User: The target is the plasmid stabilization protein ParE from Alphaproteobacteria: MTWRLTKAANADLVRILRESKKLFGAVRAAAYGREFRAAFDFLAEHPRAARERRDLSPPVRLHPVRSHVIVYVVDESDDVAVVRIRHAREDWIVNPV

The starting design is a 72-residue minibinder: MSKKKSSNPTGEFSFKFIDLFVGLDNASDEESRSKARERMLRLFEKYKDKVDPEIYEDYYEFFEEVMREKYR

Where do they meet?

Model: The binder's first and third helices lie against a mostly helical face of the target, which offers nonpolar L13, V14 and L17, polar N10, and positively charged K7, R18, K21 and R37. All structures and binding effects here are computed, not measured.

User: Is the K5F/F21M mutant predicted to bind more strongly?

Model: Yes, it appears to, and it becomes the baseline. Binder F5, in the N-terminal loop, grazes target R37, where lysine had no steady contact. In the first helix, M21 keeps target A26 but gives up A29 and A30. These contacts do not readily explain the gain.

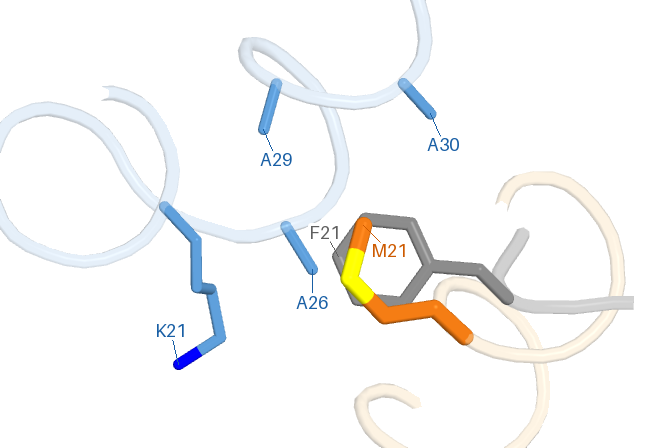
F21M near target A26, A29 and A30, with the old side chain gray, the new one orange and the target blue. In every panel, a dashed line is a polar contact in that particular model; the discussion ignores those that don't recur across predictions.

User: Is G11Q/F62Y deleterious to binding?

Model: Yes, severely so in the prediction. Binder Q11 hydrogen-bonds to the backbone of target W3 and L5, and Y62 adds a bond to the L17 backbone. However, binder N8, T10 and D19 lose contacts, so the new bonds may come at the cost of the surrounding fit.

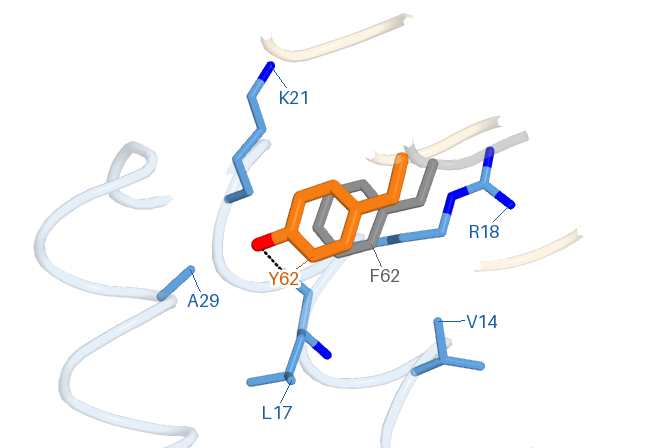
F62Y beside target L17, R18 and K21.

User: Does D58L/E65D make the binder stick better?

Model: Yes, predicted binding improves, making this the baseline. In the third helix, binder L58 touches target A11 as well as V14, while D65 preserves the salt bridge to target R18. Leucine plausibly suits that nonpolar patch better than a carboxylate, though neither edit is tested alone.

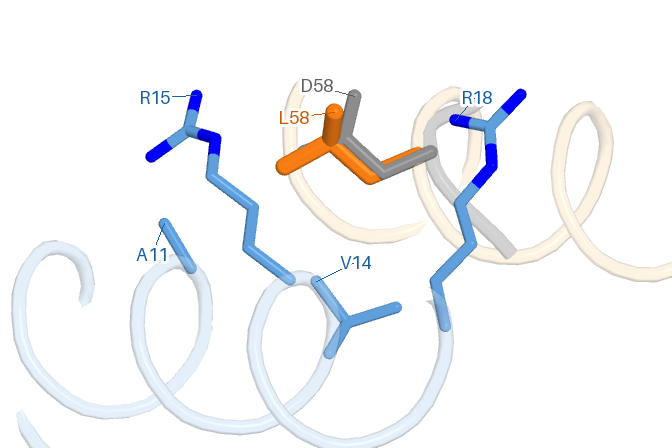
D58L beside target A11 and V14.

User: Is I18Y/I55Q predicted to bind more strongly?

Model: No, it appears far weaker, and cannot be reliably placed on the target. In the baseline, binder I18 rests against target L17 and A30, and I55 against K7, N10 and A11. A bulky ring or a polar amide may fit poorly where these compact hydrophobic side chains sit.

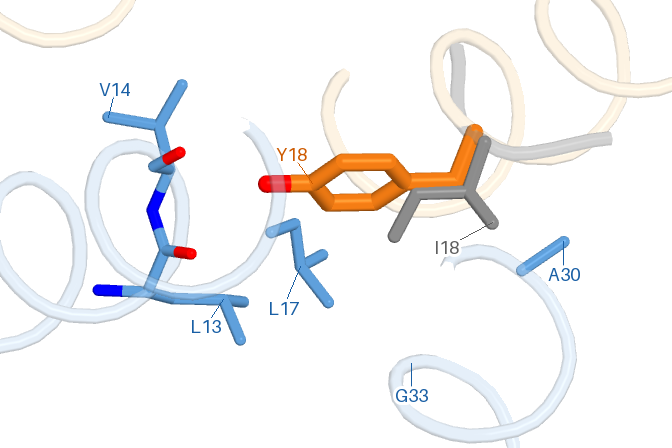
I18Y overlaid on the baseline pose near target L17 and A30.

User: Is I55K/F62Y deleterious?

Model: Yes, the predicted loss is large, and the binding geometry becomes uncertain. Binder K55 would put positive charge near target K7, and Y62 adds a hydroxyl to the ring lying against target L17, R18 and K21. Either could be responsible.

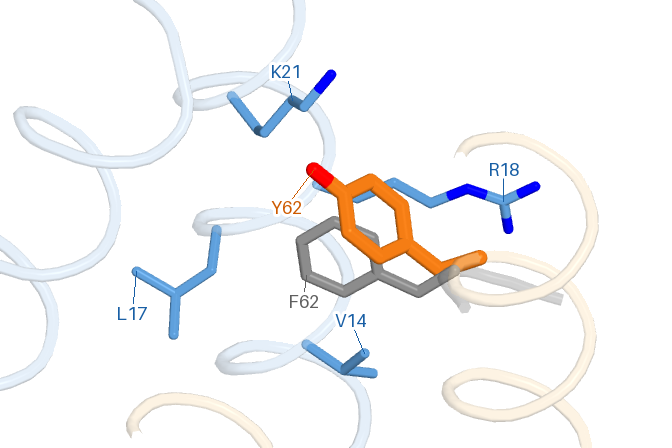
F62Y overlaid on the baseline pose near target L17, R18 and K21.

User: Does S14T/E45D/K46E/Y59L help the binder stick?

Model: Yes, modelled binding improves, and all four edits enter the baseline. Binder T14 keeps the hydrogen bond to target N10. L59 stays against target V14 without tyrosine's bond to N10, suggesting that nonpolar contact suffices there. Binder positions 45 and 46, in the second helix, have no steady target contact before or after. No single edit can be credited.

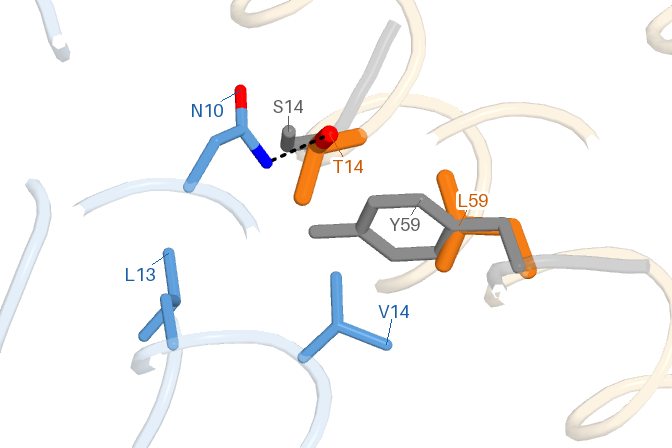
S14T and Y59L near target N10 and V14.

User: Is D19T/D65G predicted to bind more strongly?

Model: No, it appears much weaker, with no dependable docked arrangement. Binder D19 only brushes target R34 in the baseline, but D65 forms a salt bridge with target R18. Removing two acids beside arginines probably hurts, and glycine may also loosen the third helix.

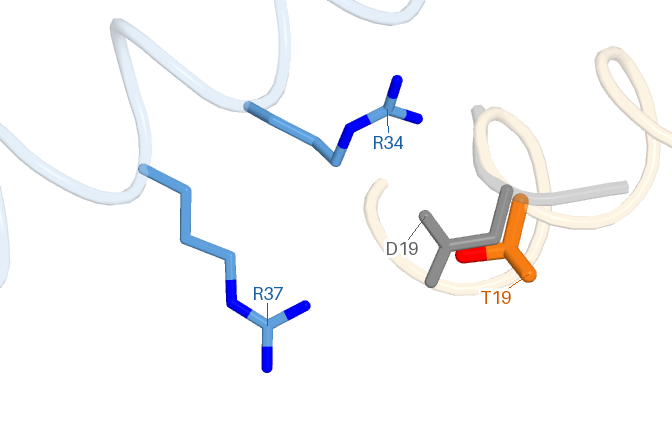
D19T overlaid on the baseline pose near target R34 and R37.

User: Is K4L/D25E deleterious?

Model: No, it is predicted to be neutral, and the baseline stays. Binder position 4 touches the target only lightly with either residue. E25 retains aspartate's salt bridge to target K21 and its contact with A26, so either acid seems to serve.

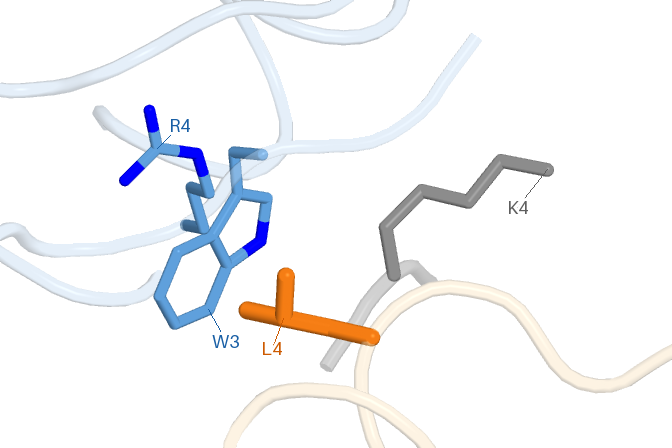
K4L near target W3 and R4, with the old binder overlaid on the new pose.

User: Does L58F/L59I make the binder stick better?

Model: No, predicted binding is far worse. The pose shifts: binder F58 leaves target A11 for V14, L17, R18 and K21, I59 loses V14, and binder I18 comes away from target L17 and A30. The ring reaches more residues, but apparently in a poorer overall arrangement.

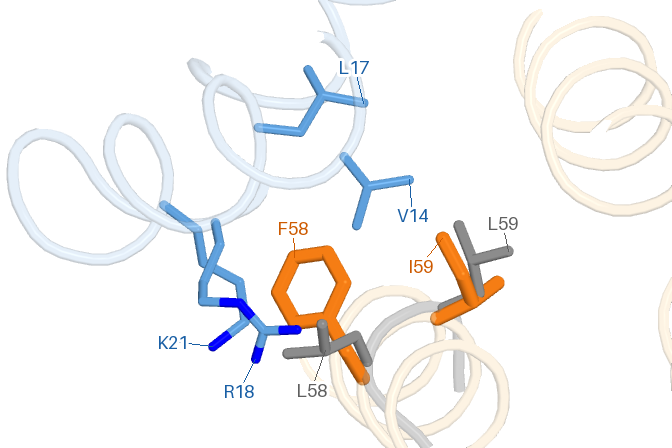
L58F and L59I near target V14, L17, R18 and K21, with the old binder overlaid on the new pose.

User: Is F15L/F62H predicted to bind more strongly?

Model: No, it appears far weaker, and its placement is unreliable. In the baseline, binder F15 covers target W3, L13, R37 and F40, while F62 covers L17, R18 and K21. Smaller leucine and more polar histidine probably cannot replace those broad hydrophobic faces.

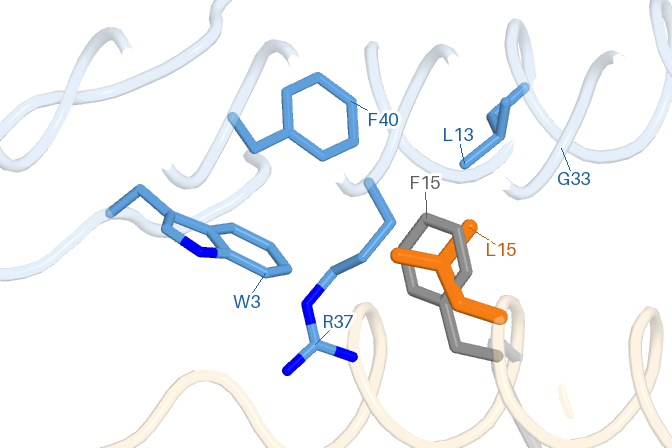
F15L near target W3, L13, R37 and F40.

User: Is D52S/E61G deleterious?

Model: Yes, it is predicted to weaken binding. Binder loop residue 52 loses its salt bridge to target K7, and G61 offers target R18 only a backbone hydrogen bond in place of a salt bridge. This suggests that charge pairing matters along this edge.

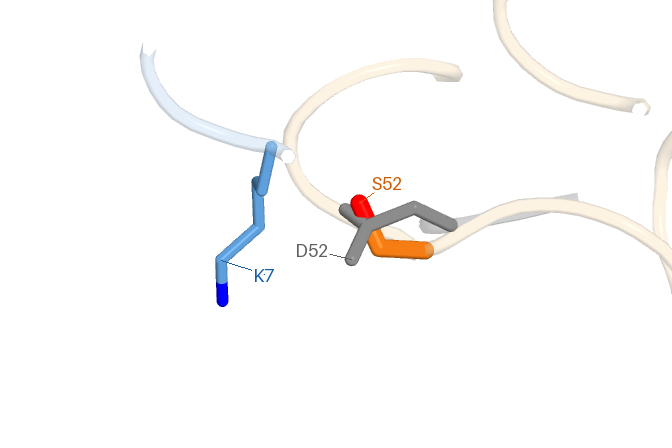
D52S beside target K7.

User: Does S2W/E69Q help the binder stick?

Model: No, predicted binding stays roughly where it was. Binder W2, like serine, finds no steady contact. Q69 gives up the salt bridge to target K21, which seems dispensable, perhaps because binder D25 also pairs with that lysine.

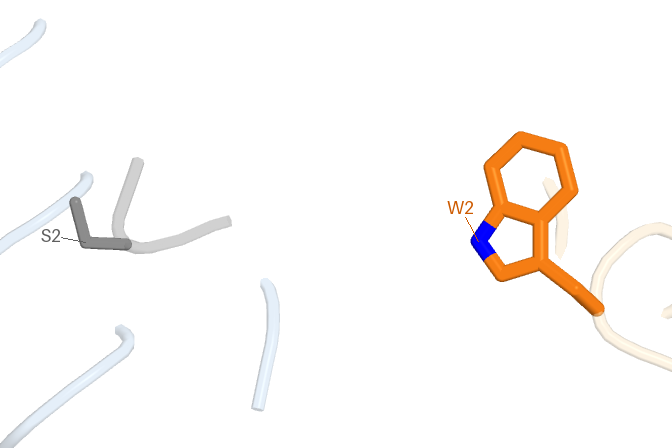
S2W, with the old binder overlaid on the new pose and no target residue close enough to draw.

User: Is V22M/I55F predicted to bind more strongly?

Model: No, it appears much weaker. Binder M22 moves from target V27 to A30, and F55 trades target A11 for V14 while keeping N10. Every replacement of I55 so far accompanies a large loss, hinting that isoleucine's shape matters, although each comes with a second edit.

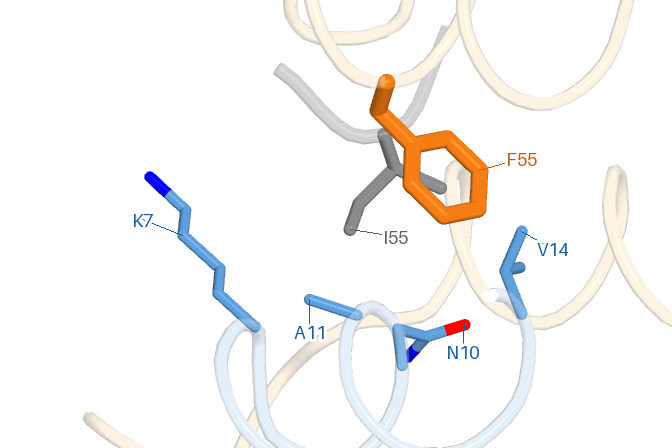
I55F among target K7, N10, A11 and V14.

User: Is S6V/G11I deleterious?

Model: No, it is predicted to be advantageous and becomes the baseline. Binder I11 lies against target W3 and L5, where glycine offered no side chain. Binder V6 and K4 form backbone hydrogen bonds with target L5 and K7, respectively, and F5 settles against L5 and T6. This strand-like pairing seems to outweigh binder F15 losing target W3 and F40.

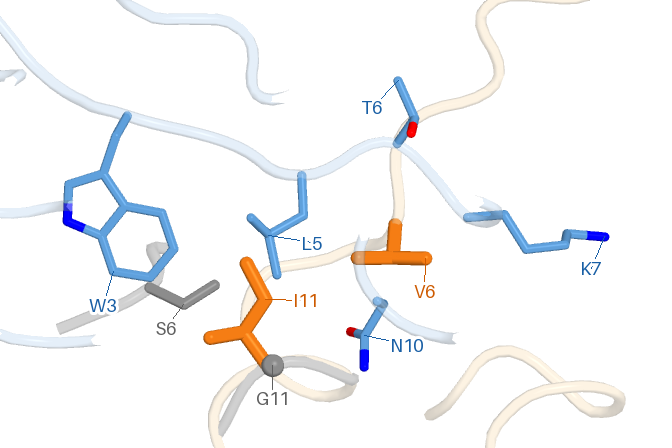
S6V and G11I near target W3, L5 and K7, with the old binder overlaid on the new pose.

User: On this baseline, does K4L/D25E make the binder stick better?

Model: No, computed binding is again about the same. Binder L4 touches target T6 and keeps the bond to K7, which needs only backbone atoms. E25 keeps target K21 and adds a hydrogen bond to the A26 backbone, without evident benefit.

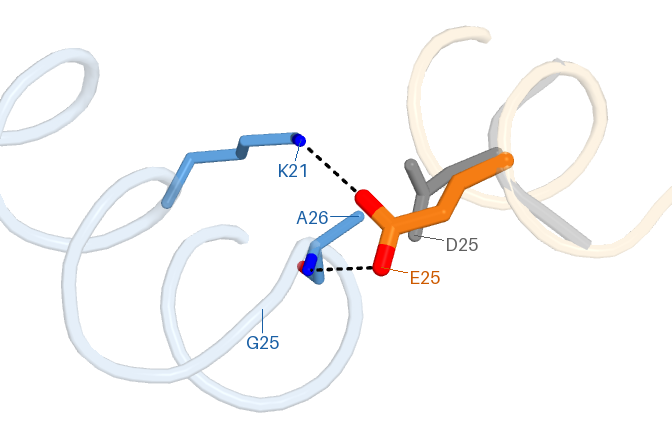
D25E beside target K21 and A26.

User: Is V22P/D25E predicted to bind more strongly?

Model: No, it appears comparable. Binder P22 touches target A30 as well as V27, and binder M21 gains A29 and A30. Meanwhile, the salt bridges from binder positions 25 and 19 to target K21 and R34 disappear. Gains and losses may cancel.

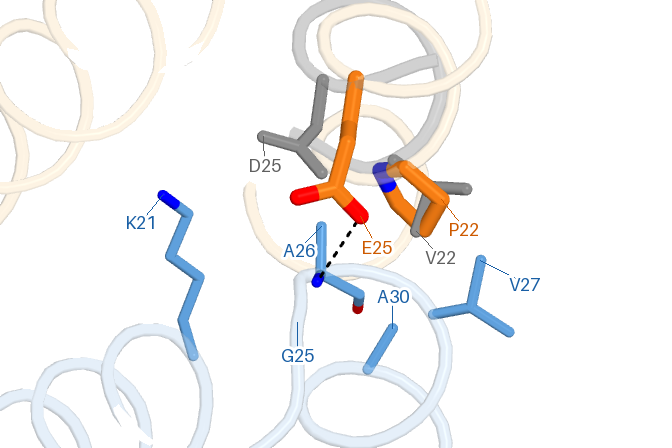
V22P and D25E near target K21, A26, V27 and A30.

User: Is F5Y/E54R deleterious?

Model: Yes, predicted binding falls. Binder F5 lies against target R4, L5, T6 and A81, whereas Y5 merely grazes W3, and the loop's backbone pairing is lost. Binder R54 also forfeits glutamate's salt bridge to target K7. The added hydroxyl, the reversed charge or both could be the cause.

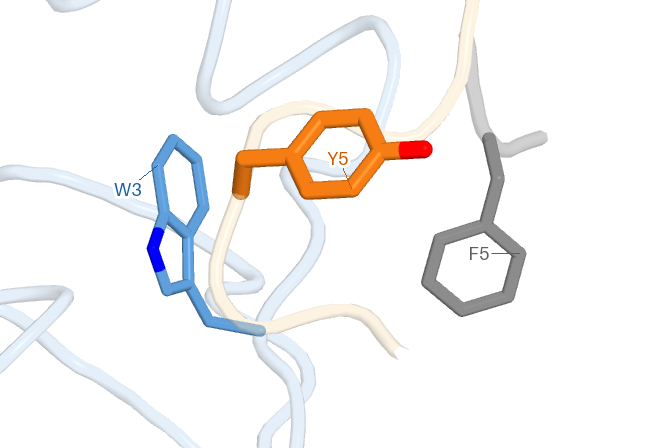
F5Y near target W3, with the old binder overlaid on the new pose.

User: Does K3S/K4L help the binder stick?

Model: No, predicted binding is essentially unchanged, so the baseline stays. Binder position 3 has no steady contact either way, and L4 again touches target T6 while preserving the backbone bond to K7.

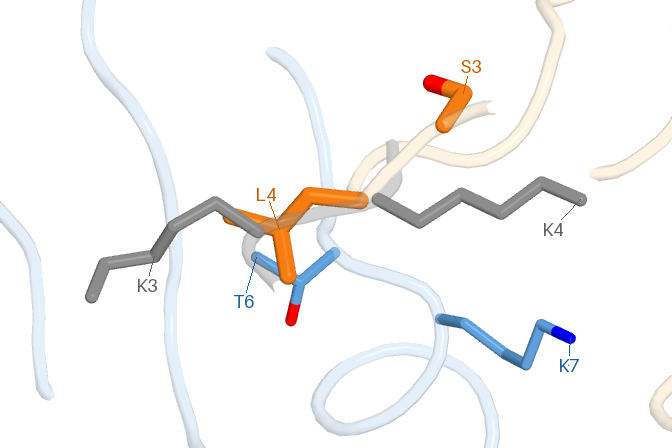
K3S and K4L near target T6 and K7.

User: Which design comes out best overall?

Model: The one carrying K5F/F21M, D58L/E65D, S14T/E45D/K46E/Y59L and S6V/G11I. It has a confidently modelled interface and is predicted to bind far better than the start.

Its sequence is: MSKKFVSNPTIEFTFKFIDLMVGLDNASDEESRSKARERMLRLFDEYKDKVDPEIYELLYEFFEDVMREKYR

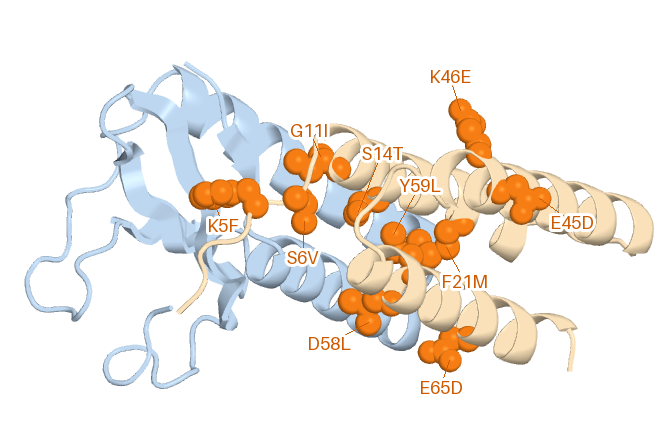
The final complex, with the target pale blue, the binder pale orange and the changed side chains as orange spheres.

User: What does this target want from a binder?

Model: The predictions favor a hydrophobic center bordered by acids, though combined edits leave individual contributions uncertain. Aliphatic binder residues I18, I55, L58 and L59 cover target A11, V14, L17 and A30. Phenylalanine is favored at binder 15, against target L13 and R37, and at 62, against L17, R18 and K21. Binder T14 supplies a hydrogen bond to target N10.

At the target's N-terminal strand, the predictions favor nonpolar binder F5, V6 and I11, together with backbone pairing from positions 4 and 6. Around the edge, they favor binder acids at 52 and 54 for target K7, and at 61 and 65 for target R18. Binder positions 2 to 4, 25 and 69 appear tolerant of the edits tried.

The changes to avoid are those seen in mutants with weaker predicted binding: rings at binder 18, 55 or 58, polar replacements at 5, 11, 55 or 62, a smaller side chain at 15, and removal of the acids facing target K7 and R18.